The target was a DUF4087 domain-containing protein from Sphingomonas.

Target sequence: MSIIDLARPRYFQLARRSRDAVMKLISACSIGAALSFLAWSAMPARASSAKLAPTLETRCGWFVNVTPGNFELDDAQGQWTLAQQGGYQAEGLDALPDMSAKGWVAINGPHGHSCACMTVSVDRSTMLVTHFYAARPVPLERCRADRRLPKP

Starting minibinder sequence: GVETVRYRSKRFDVEIPKGGEVYVEALPNFYIVWFKSPKTGKWRMINVPEEDIEVDEEKKTLRFLR

Predicted complex (target, then binder):
Amino acid sequence: MSIIDLARPRYFQLARRSRDAVMKLISACSIGAALSFLAWSAMPARASSAKLAPTLETRCGWFVNVTPGNFELDDAQGQWTLAQQGGYQAEGLDALPDMSAKGWVAINGPHGHSCACMTVSVDRSTMLVTHFYAARPVPLERCRADRRLPKP
Amino acid sequence: GVETVRYRSKRFDVEIPKGGEVYVEALPNFYIVWFKSPKTGKWRMINVPEEDIEVDEEKKTLRFLR
């Protein structure tokens, strides 16, 4: 038998997984299936990607969660997406530790930013974090003193 | 003091104040829960696997299953 504990907070807010990828991408034409064979010859064949082992990188910068469900790491090379409303989530993101443990700046309720270093793999063509392995918060001064970083 | 609910997992061992402010973010396979520490008053965040928690938006409750 599991032990069940119930919290009844005075104030409660739930940010949903995105239904917000609200896929209103509505297929407009069901009738146009008839005549597209000639268009195929105009498409360039895109080479299948070669499968390479993921490259692990340590990246340090602003960890940003100013709106629910949207997570970024902003470093000197740009803004890397960890999670986005609409369902994107880096593989392994459930290993995210308490990112508020050091130097958290709350801007929107609890949401805000901190400075962190992360072990990740990325896709530079999409600016996505493809795999998340670990993160640690670091003092804010590390990011604030780094001239290469944007403001969070 | 403040009455709390305790949640314990491999990575987290926290006490969440009953009657406090709580923000919950639902990701594809886990929840992030923000609460104020009863000791420091500062925001804390944890992640909770879906199998460890029931979230009831209508009743505004969190029920930990472990």

All structures and effects on binding described here came from computation, not experiment.

The first variant combined L to F at position 27, N to D at position 29 and N to R at position 47, and was predicted to impair binding severely relative to the starting design, which remained the incumbent. In a binder loop, F27 kept the leucine's contact with target F71 and reached Q89, but D29 lost the asparagine's hydrogen bond to Q89. On the fifth strand, R47 still bonded to the backbone of target D94 and L96, while binder R11 let go of those same residues. No single swap could be blamed.

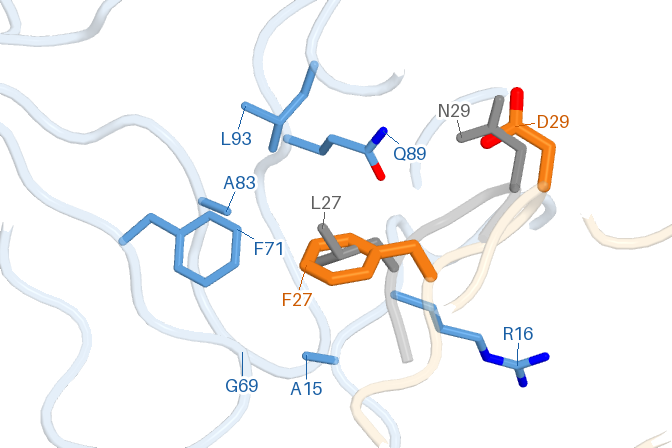
L to F at position 27 and N to D at position 29 near target F71 and Q89, with old side chains gray, new ones orange and target residues blue. These views use one predicted model apiece and draw its polar contacts as dashes; the text follows the consensus of the predictions, so the two can differ.

On its own, N to K at position 47 was predicted to impair binding. The lysine preserved the hydrogen bonds to the backbone of target D94 and L96 and leaned against L96, but the binder moved, and its R11 lost hold of target A95 and L96. A long, charged side chain may have been awkward to accommodate so near the target backbone.

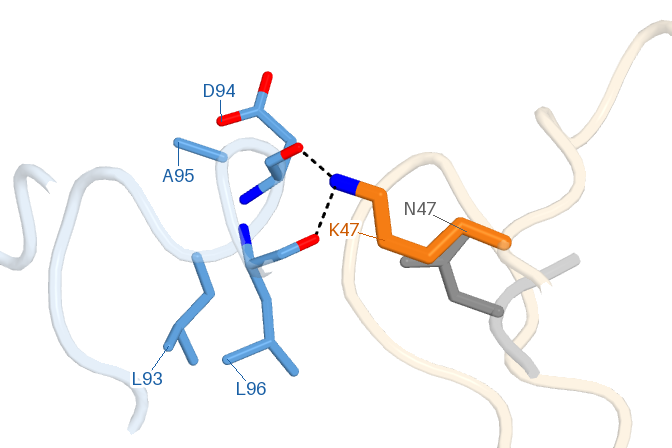
N to K at position 47, beside target L93, D94, A95 and L96.

Three loop swaps, G to R at position 19, E to P at position 21 and L to K at position 65, left predicted binding essentially unchanged. Binder P21 settled against target Y11, but R19 found no lasting partner, and position 65 lost its backbone hydrogen bond to target S2. Binder A26 and L27 also parted from target A15 and F71, respectively. The incumbent stayed.

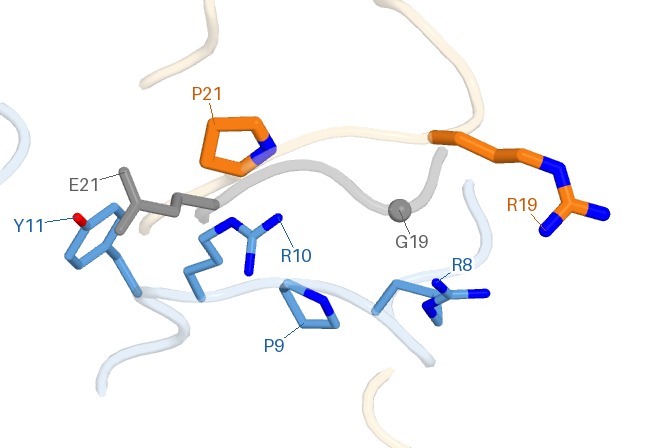
G to R at position 19 and E to P at position 21, with target R8, P9, R10 and Y11.

Together, V to F at position 5, R to L at position 44 and F to N at position 64 were predicted to impair binding greatly. All three lay on binder strands: V5 had rested on target L6, R44 had formed a salt bridge with target D98, and F64 had grazed target I3 and I4. The variant could not be placed reliably, so the lost charge pair was only one possible cause.

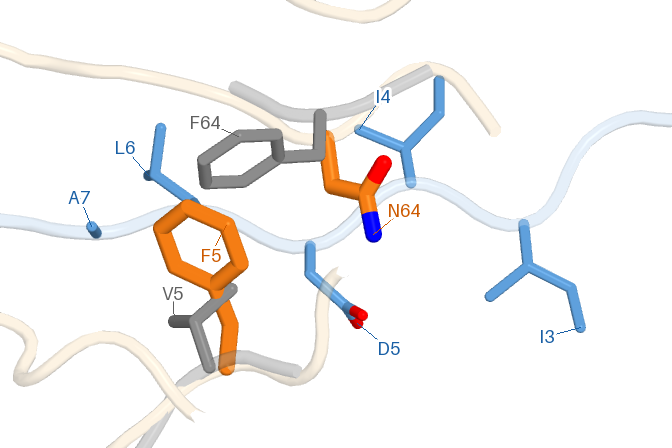
V to F at position 5 and F to N at position 64 near target I3, I4 and L6, with the variant laid onto the earlier design's pose.

A single swap, L to D at position 27, was predicted to impair binding sharply. The leucine had lain against the ring of target F71, and with aspartate the model found no trustworthy arrangement of the complex. A carboxylate is costly to withdraw from water and probably made a poor partner for that aromatic surface.

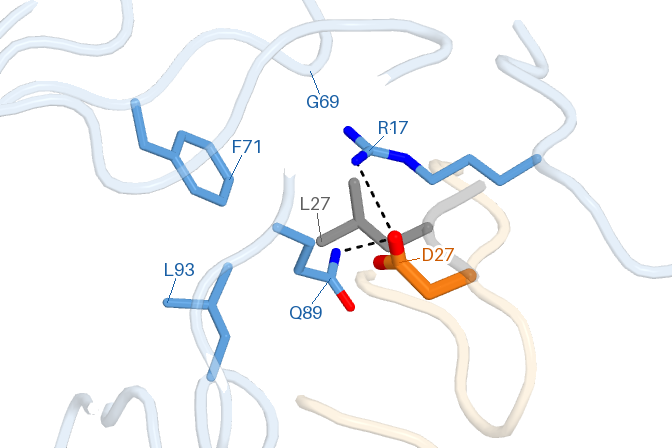
L to D at position 27, with target G69, F71, Q89 and L93.

The next variant carried K to L at position 18, L to Y at position 27 and F to A at position 64, and was predicted to impair binding. Binder position 18 stayed clear of the target, and A64 gave up a faint contact with target I3 and I4. The tyrosine met target F71 and G69, while nearby binder E25 lost its hydrogen bond to the G69 backbone and its packing against target H111. The larger ring may have crowded the glutamate, though the swap was not isolated.

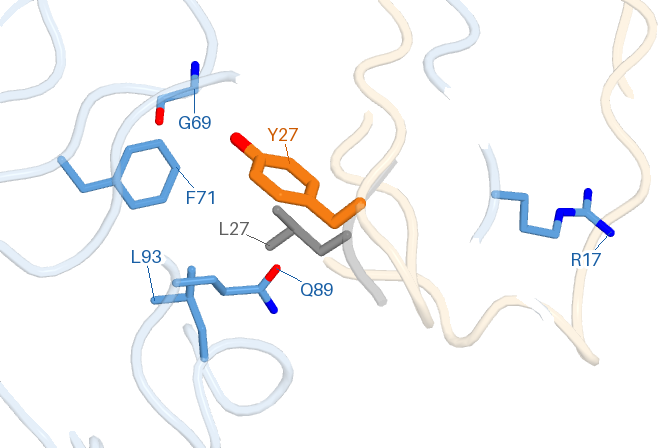
L to Y at position 27, among target G69, F71, Q89 and L93.

A large impairment of binding was predicted for E to Y at position 25. From the binder's third strand, the glutamate had fitted against target P68 and H111 and hydrogen-bonded to H111 and the G69 backbone. The tyrosine variant had no dependable docking, but a bulky, neutral ring presumably could not reproduce the fit of a carboxylate in that polar niche.

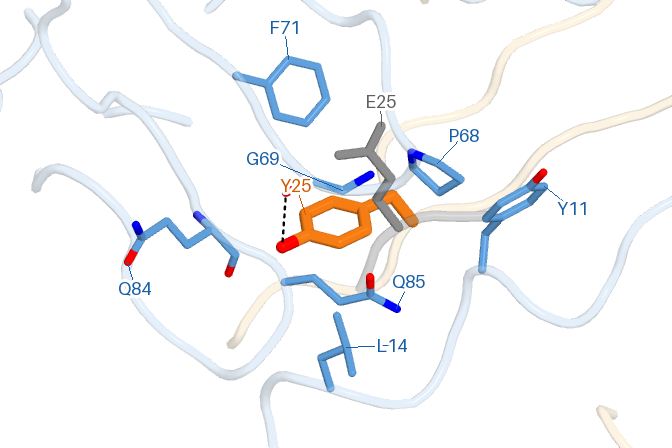
E to Y at position 25, near target P68, G69 and F71.

Reversing a charge with K to E at position 60 made no appreciable difference to predicted binding. On the binder's seventh strand, the lysine had lain against target F12, whereas the glutamate only brushed target R8, P9 and F12. That lysine contact seemed to contribute little, and the starting design remained the incumbent.

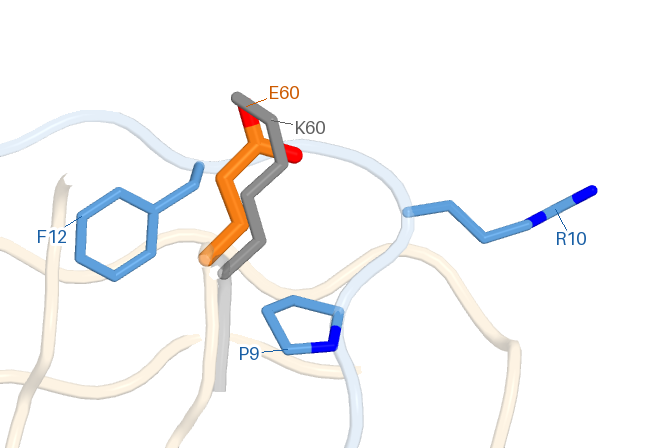
K to E at position 60, with target P9, R10 and F12.

The swap of P to R at position 28 was predicted to improve binding substantially, and this variant became the incumbent. The proline, in a binder loop, had simply rested against target Q89. Arginine kept that contact, added a hydrogen bond to Q89 through its own backbone and formed a salt bridge with target E91, while binder Y23 gained contact with target H111. Proline lacks an amide hydrogen and restricts the backbone, so its removal may have mattered as much as the new charge.

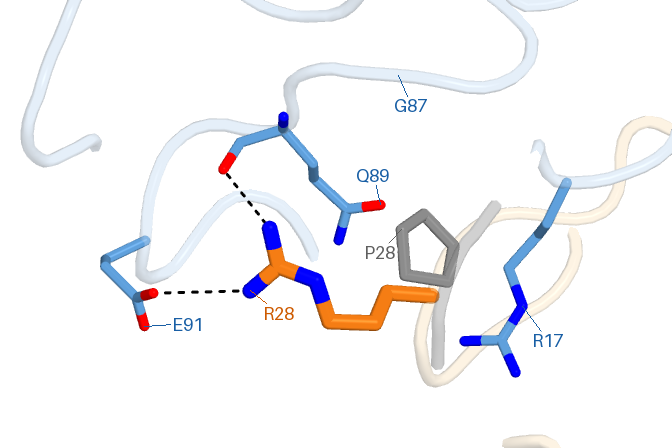
P to R at position 28, beside target Q89 and E91.

Against this incumbent, L to D at position 27, V to I at position 55 and R to A at position 63 were predicted to impair binding heavily. Binder I55 still touched target F12, and A63 lay against target M1 and I3. The complex rearranged, however, with D27 contacting target Q89 instead of F71 and binder I32 also leaving F71. Given its earlier effect alone, the aspartate was the likeliest cause.

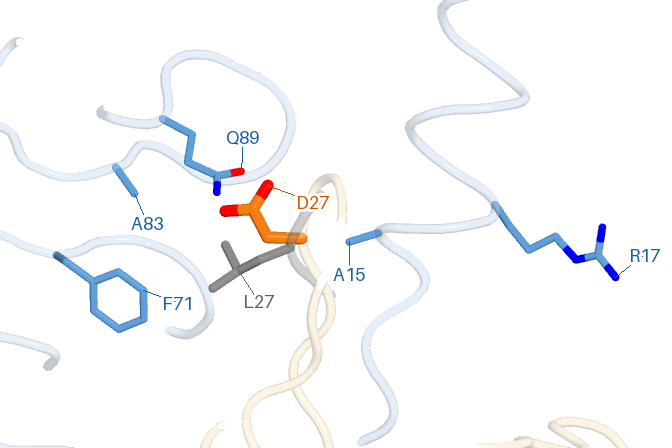
L to D at position 27, with target F71, A83 and Q89.

Predicted binding held level with K to V at position 18. The lysine of this binder loop had only skimmed target D5 and A7, and the valine made no persistent contact, so there was apparently little to lose.

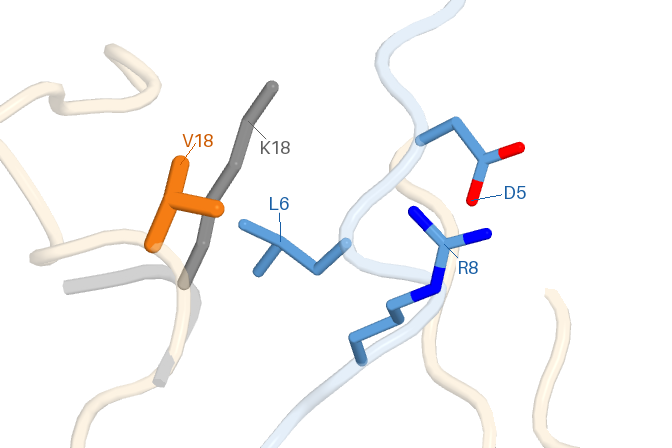
K to V at position 18, near target D5, L6 and R8.

With R to E at position 11, predicted binding was again about the same. The arginine had reached from a binder loop to hydrogen-bond with the backbone of target D94, A95 and L96, and the glutamate kept none of this. Those bonds may have been worth less than they appeared, or gains elsewhere, including a salt bridge from binder E50 to target R17, may have compensated.

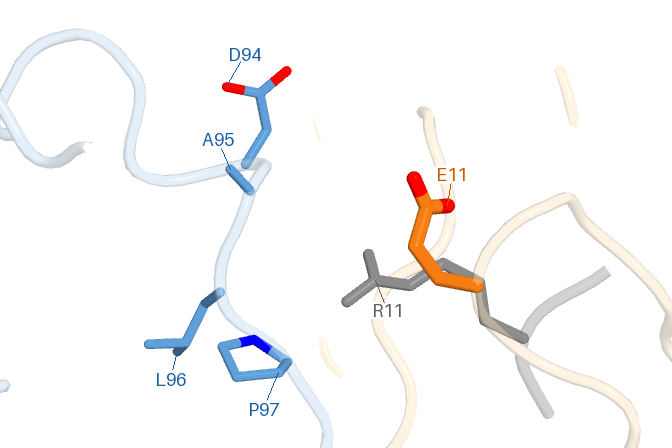
R to E at position 11, with target D94, A95, L96 and P97.

A variant with R to T at position 11, E to D at position 21 and F to H at position 30 also had a neutral predicted effect. Binder T11 lost the arginine's bonds, and D21 withdrew from target Y11. On the fourth strand, H30 retained the phenylalanine's contacts with helical target residues L93 and D94 and added a hydrogen bond to the D94 backbone, suggesting that a polar ring could serve there too. Binder N29 lost its bond to target Q89 as binder L27 moved against that residue. None of these swaps was kept.

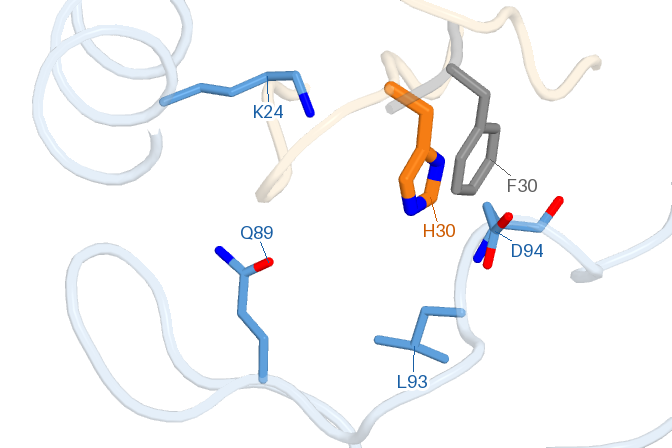
F to H at position 30, beside target Q89, L93 and D94.

Keeping the charge with K to R at position 18 neither improved nor impaired predicted binding. A glancing contact with target D5 and A7 gave way to an equally light one with target I3, consistent with a peripheral position.

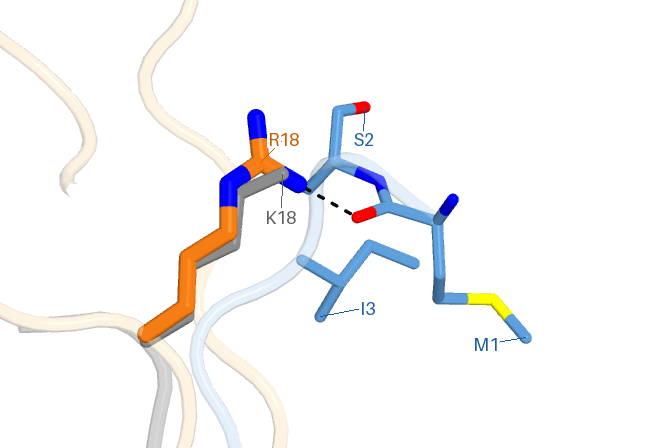
K to R at position 18 near target M1, S2 and I3, with the old binder laid onto the new pose.

At the binder's C terminus, R to F at position 66 left predicted binding much as it was. The arginine had no regular partner, and the ring only grazed target M1, S2 and I4, probably burying too little surface to matter.

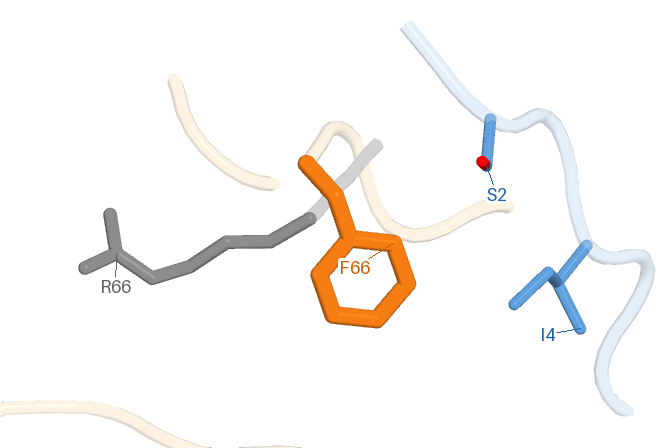
R to F at position 66, with target S2 and I4.

The combination of E to I at position 21, A to L at position 26 and R to N at position 44 was predicted to impair binding markedly. Binder I21 lost contact with target Y11, and L26 pressed against target R16 where the alanine had made only light contact. Binder N44 could not maintain the salt bridge to target D98. Both variants lacking R44 had now fared badly, which implicated that charge pair, although each carried other swaps.

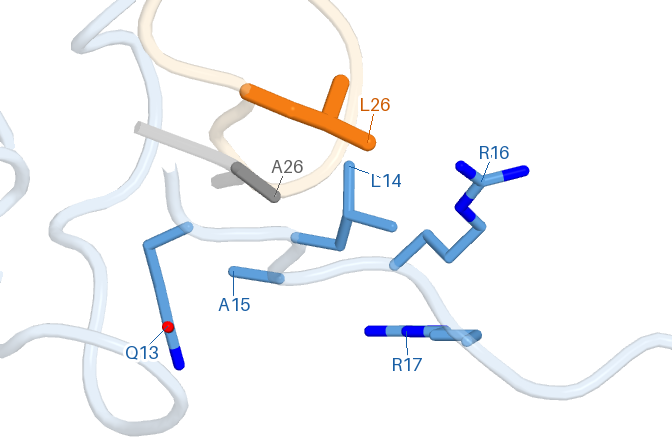
A to L at position 26, alongside target L14, A15, R16 and R17.

Little change in binding was predicted for R to K at position 63. On the binder's seventh strand, the lysine sat more firmly against target I3 than the arginine had. Elsewhere, binder R28 lost its salt bridge to target E91, hinting that this bridge was not the whole benefit of that arginine. The incumbent stood.

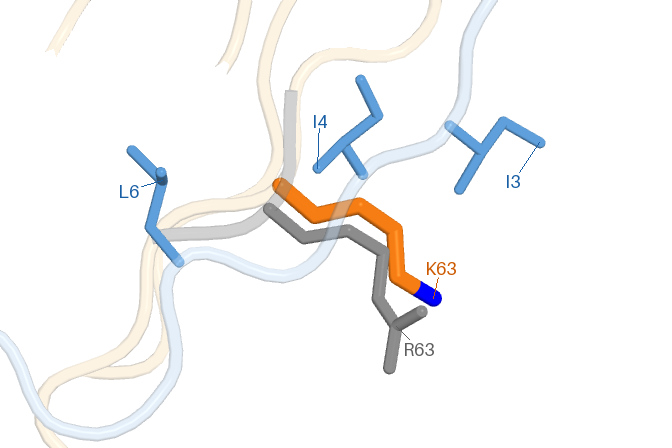
R to K at position 63, near target I3, I4 and L6.

Swapping F to Y at position 12, G to R at position 19 and K to R at position 60 was predicted to improve binding, and all three entered the new incumbent. Binder Y12 lost the phenylalanine's contact with target D98, but R19 formed a salt bridge with target D5. Binder R60 left target F12 for L6 and P9, pairing backbone to backbone with L6 and bonding to the A7 backbone. As the complex shifted, binder V5 and I16 closed on target I4. A better grip on the target's N-terminal segment plausibly explained the gain, but no swap could take sole credit, and R19 had already appeared in a neutral variant.

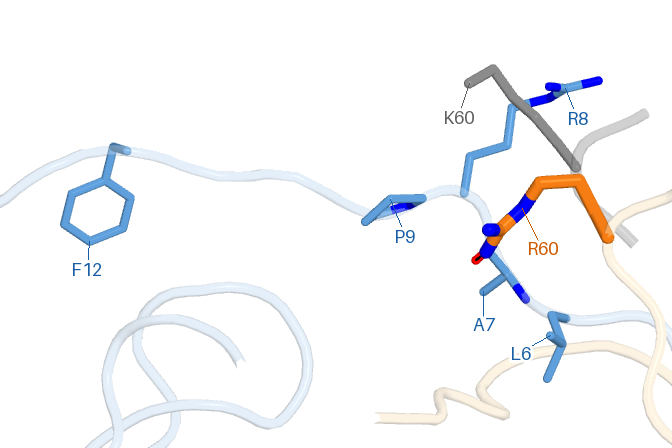
K to R at position 60, with target L6, A7, R8, P9 and F12.

The swap of N to P at position 47 was predicted to improve binding and was carried forward. The asparagine's hydrogen bonds to the backbone of target D94 and L96 gave way to a nonpolar contact with L96. Binder Y12 and R11 gained bonds to the backbone of target D98 and A95, respectively, while binder E25 lost its bond to target H111 and binder M45 drew away from target L96. Lysine and arginine had both kept the asparagine's bonds in poorer variants, so compact shape seemed to count for more here than hydrogen bonding.

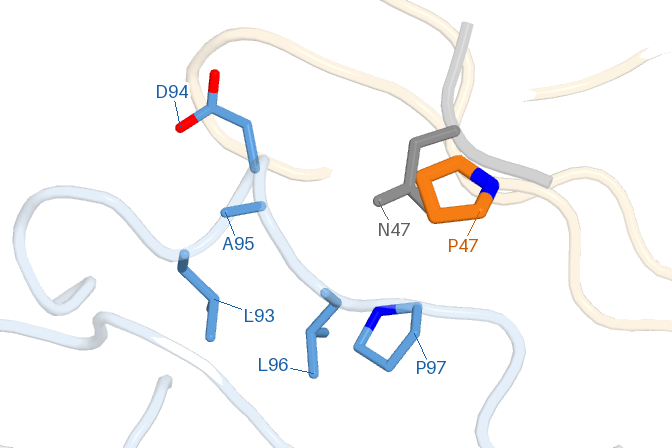
N to P at position 47, among target L93, D94, A95, L96 and P97.

This variant was the best overall, with a confidently modelled interface and far better predicted binding than the start. It carried F to Y at position 12, G to R at position 19, P to R at position 28, N to P at position 47 and K to R at position 60.

Final sequence: GVETVRYRSKRYDVEIPKRGEVYVEALRNFYIVWFKSPKTGKWRMIPVPEEDIEVDEEKRTLRFLR

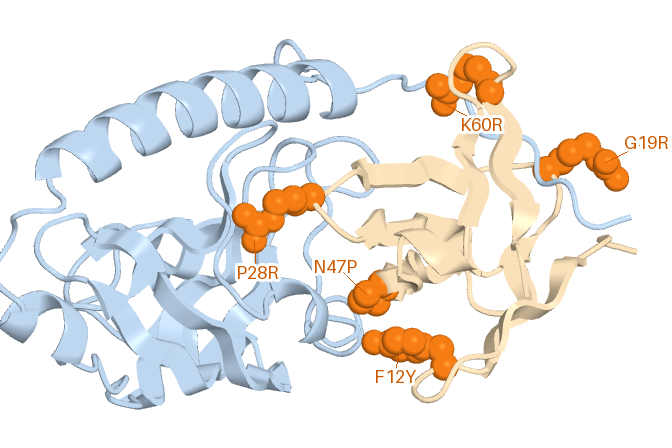
The whole final complex, with the target pale blue, the binder pale orange and side chains that differ from the start as orange spheres.

The predictions favored a binder anchored around target F71, with leucine at position 27 supported by I32, and glutamate at position 25 bonding to the target's G69 backbone. Arginine was preferred to proline at binder position 28, where the backbone bond to target Q89 persisted in the final design although the E91 salt bridge did not. Compact proline at binder position 47 suited target L96, and a positive charge at position 44 appeared worth keeping opposite target D98. Binder W34 and W43, against target W104 and P110, and M45, against target M99, provided nonpolar contacts that were never tested by a swap.

Along the target's N-terminal segment, the predictions favored arginines at binder positions 19 and 60, introduced together with Y12, and nonpolar side chains around target I4 and L6. Binder positions 11, 18 and 66 tolerated change. The clearest things to avoid were aspartate at binder position 27, tyrosine at 25 and a long, positively charged side chain at 47. Aromatic rings at 27 and removal of R44 also looked unfavorable, though only in combination with other swaps.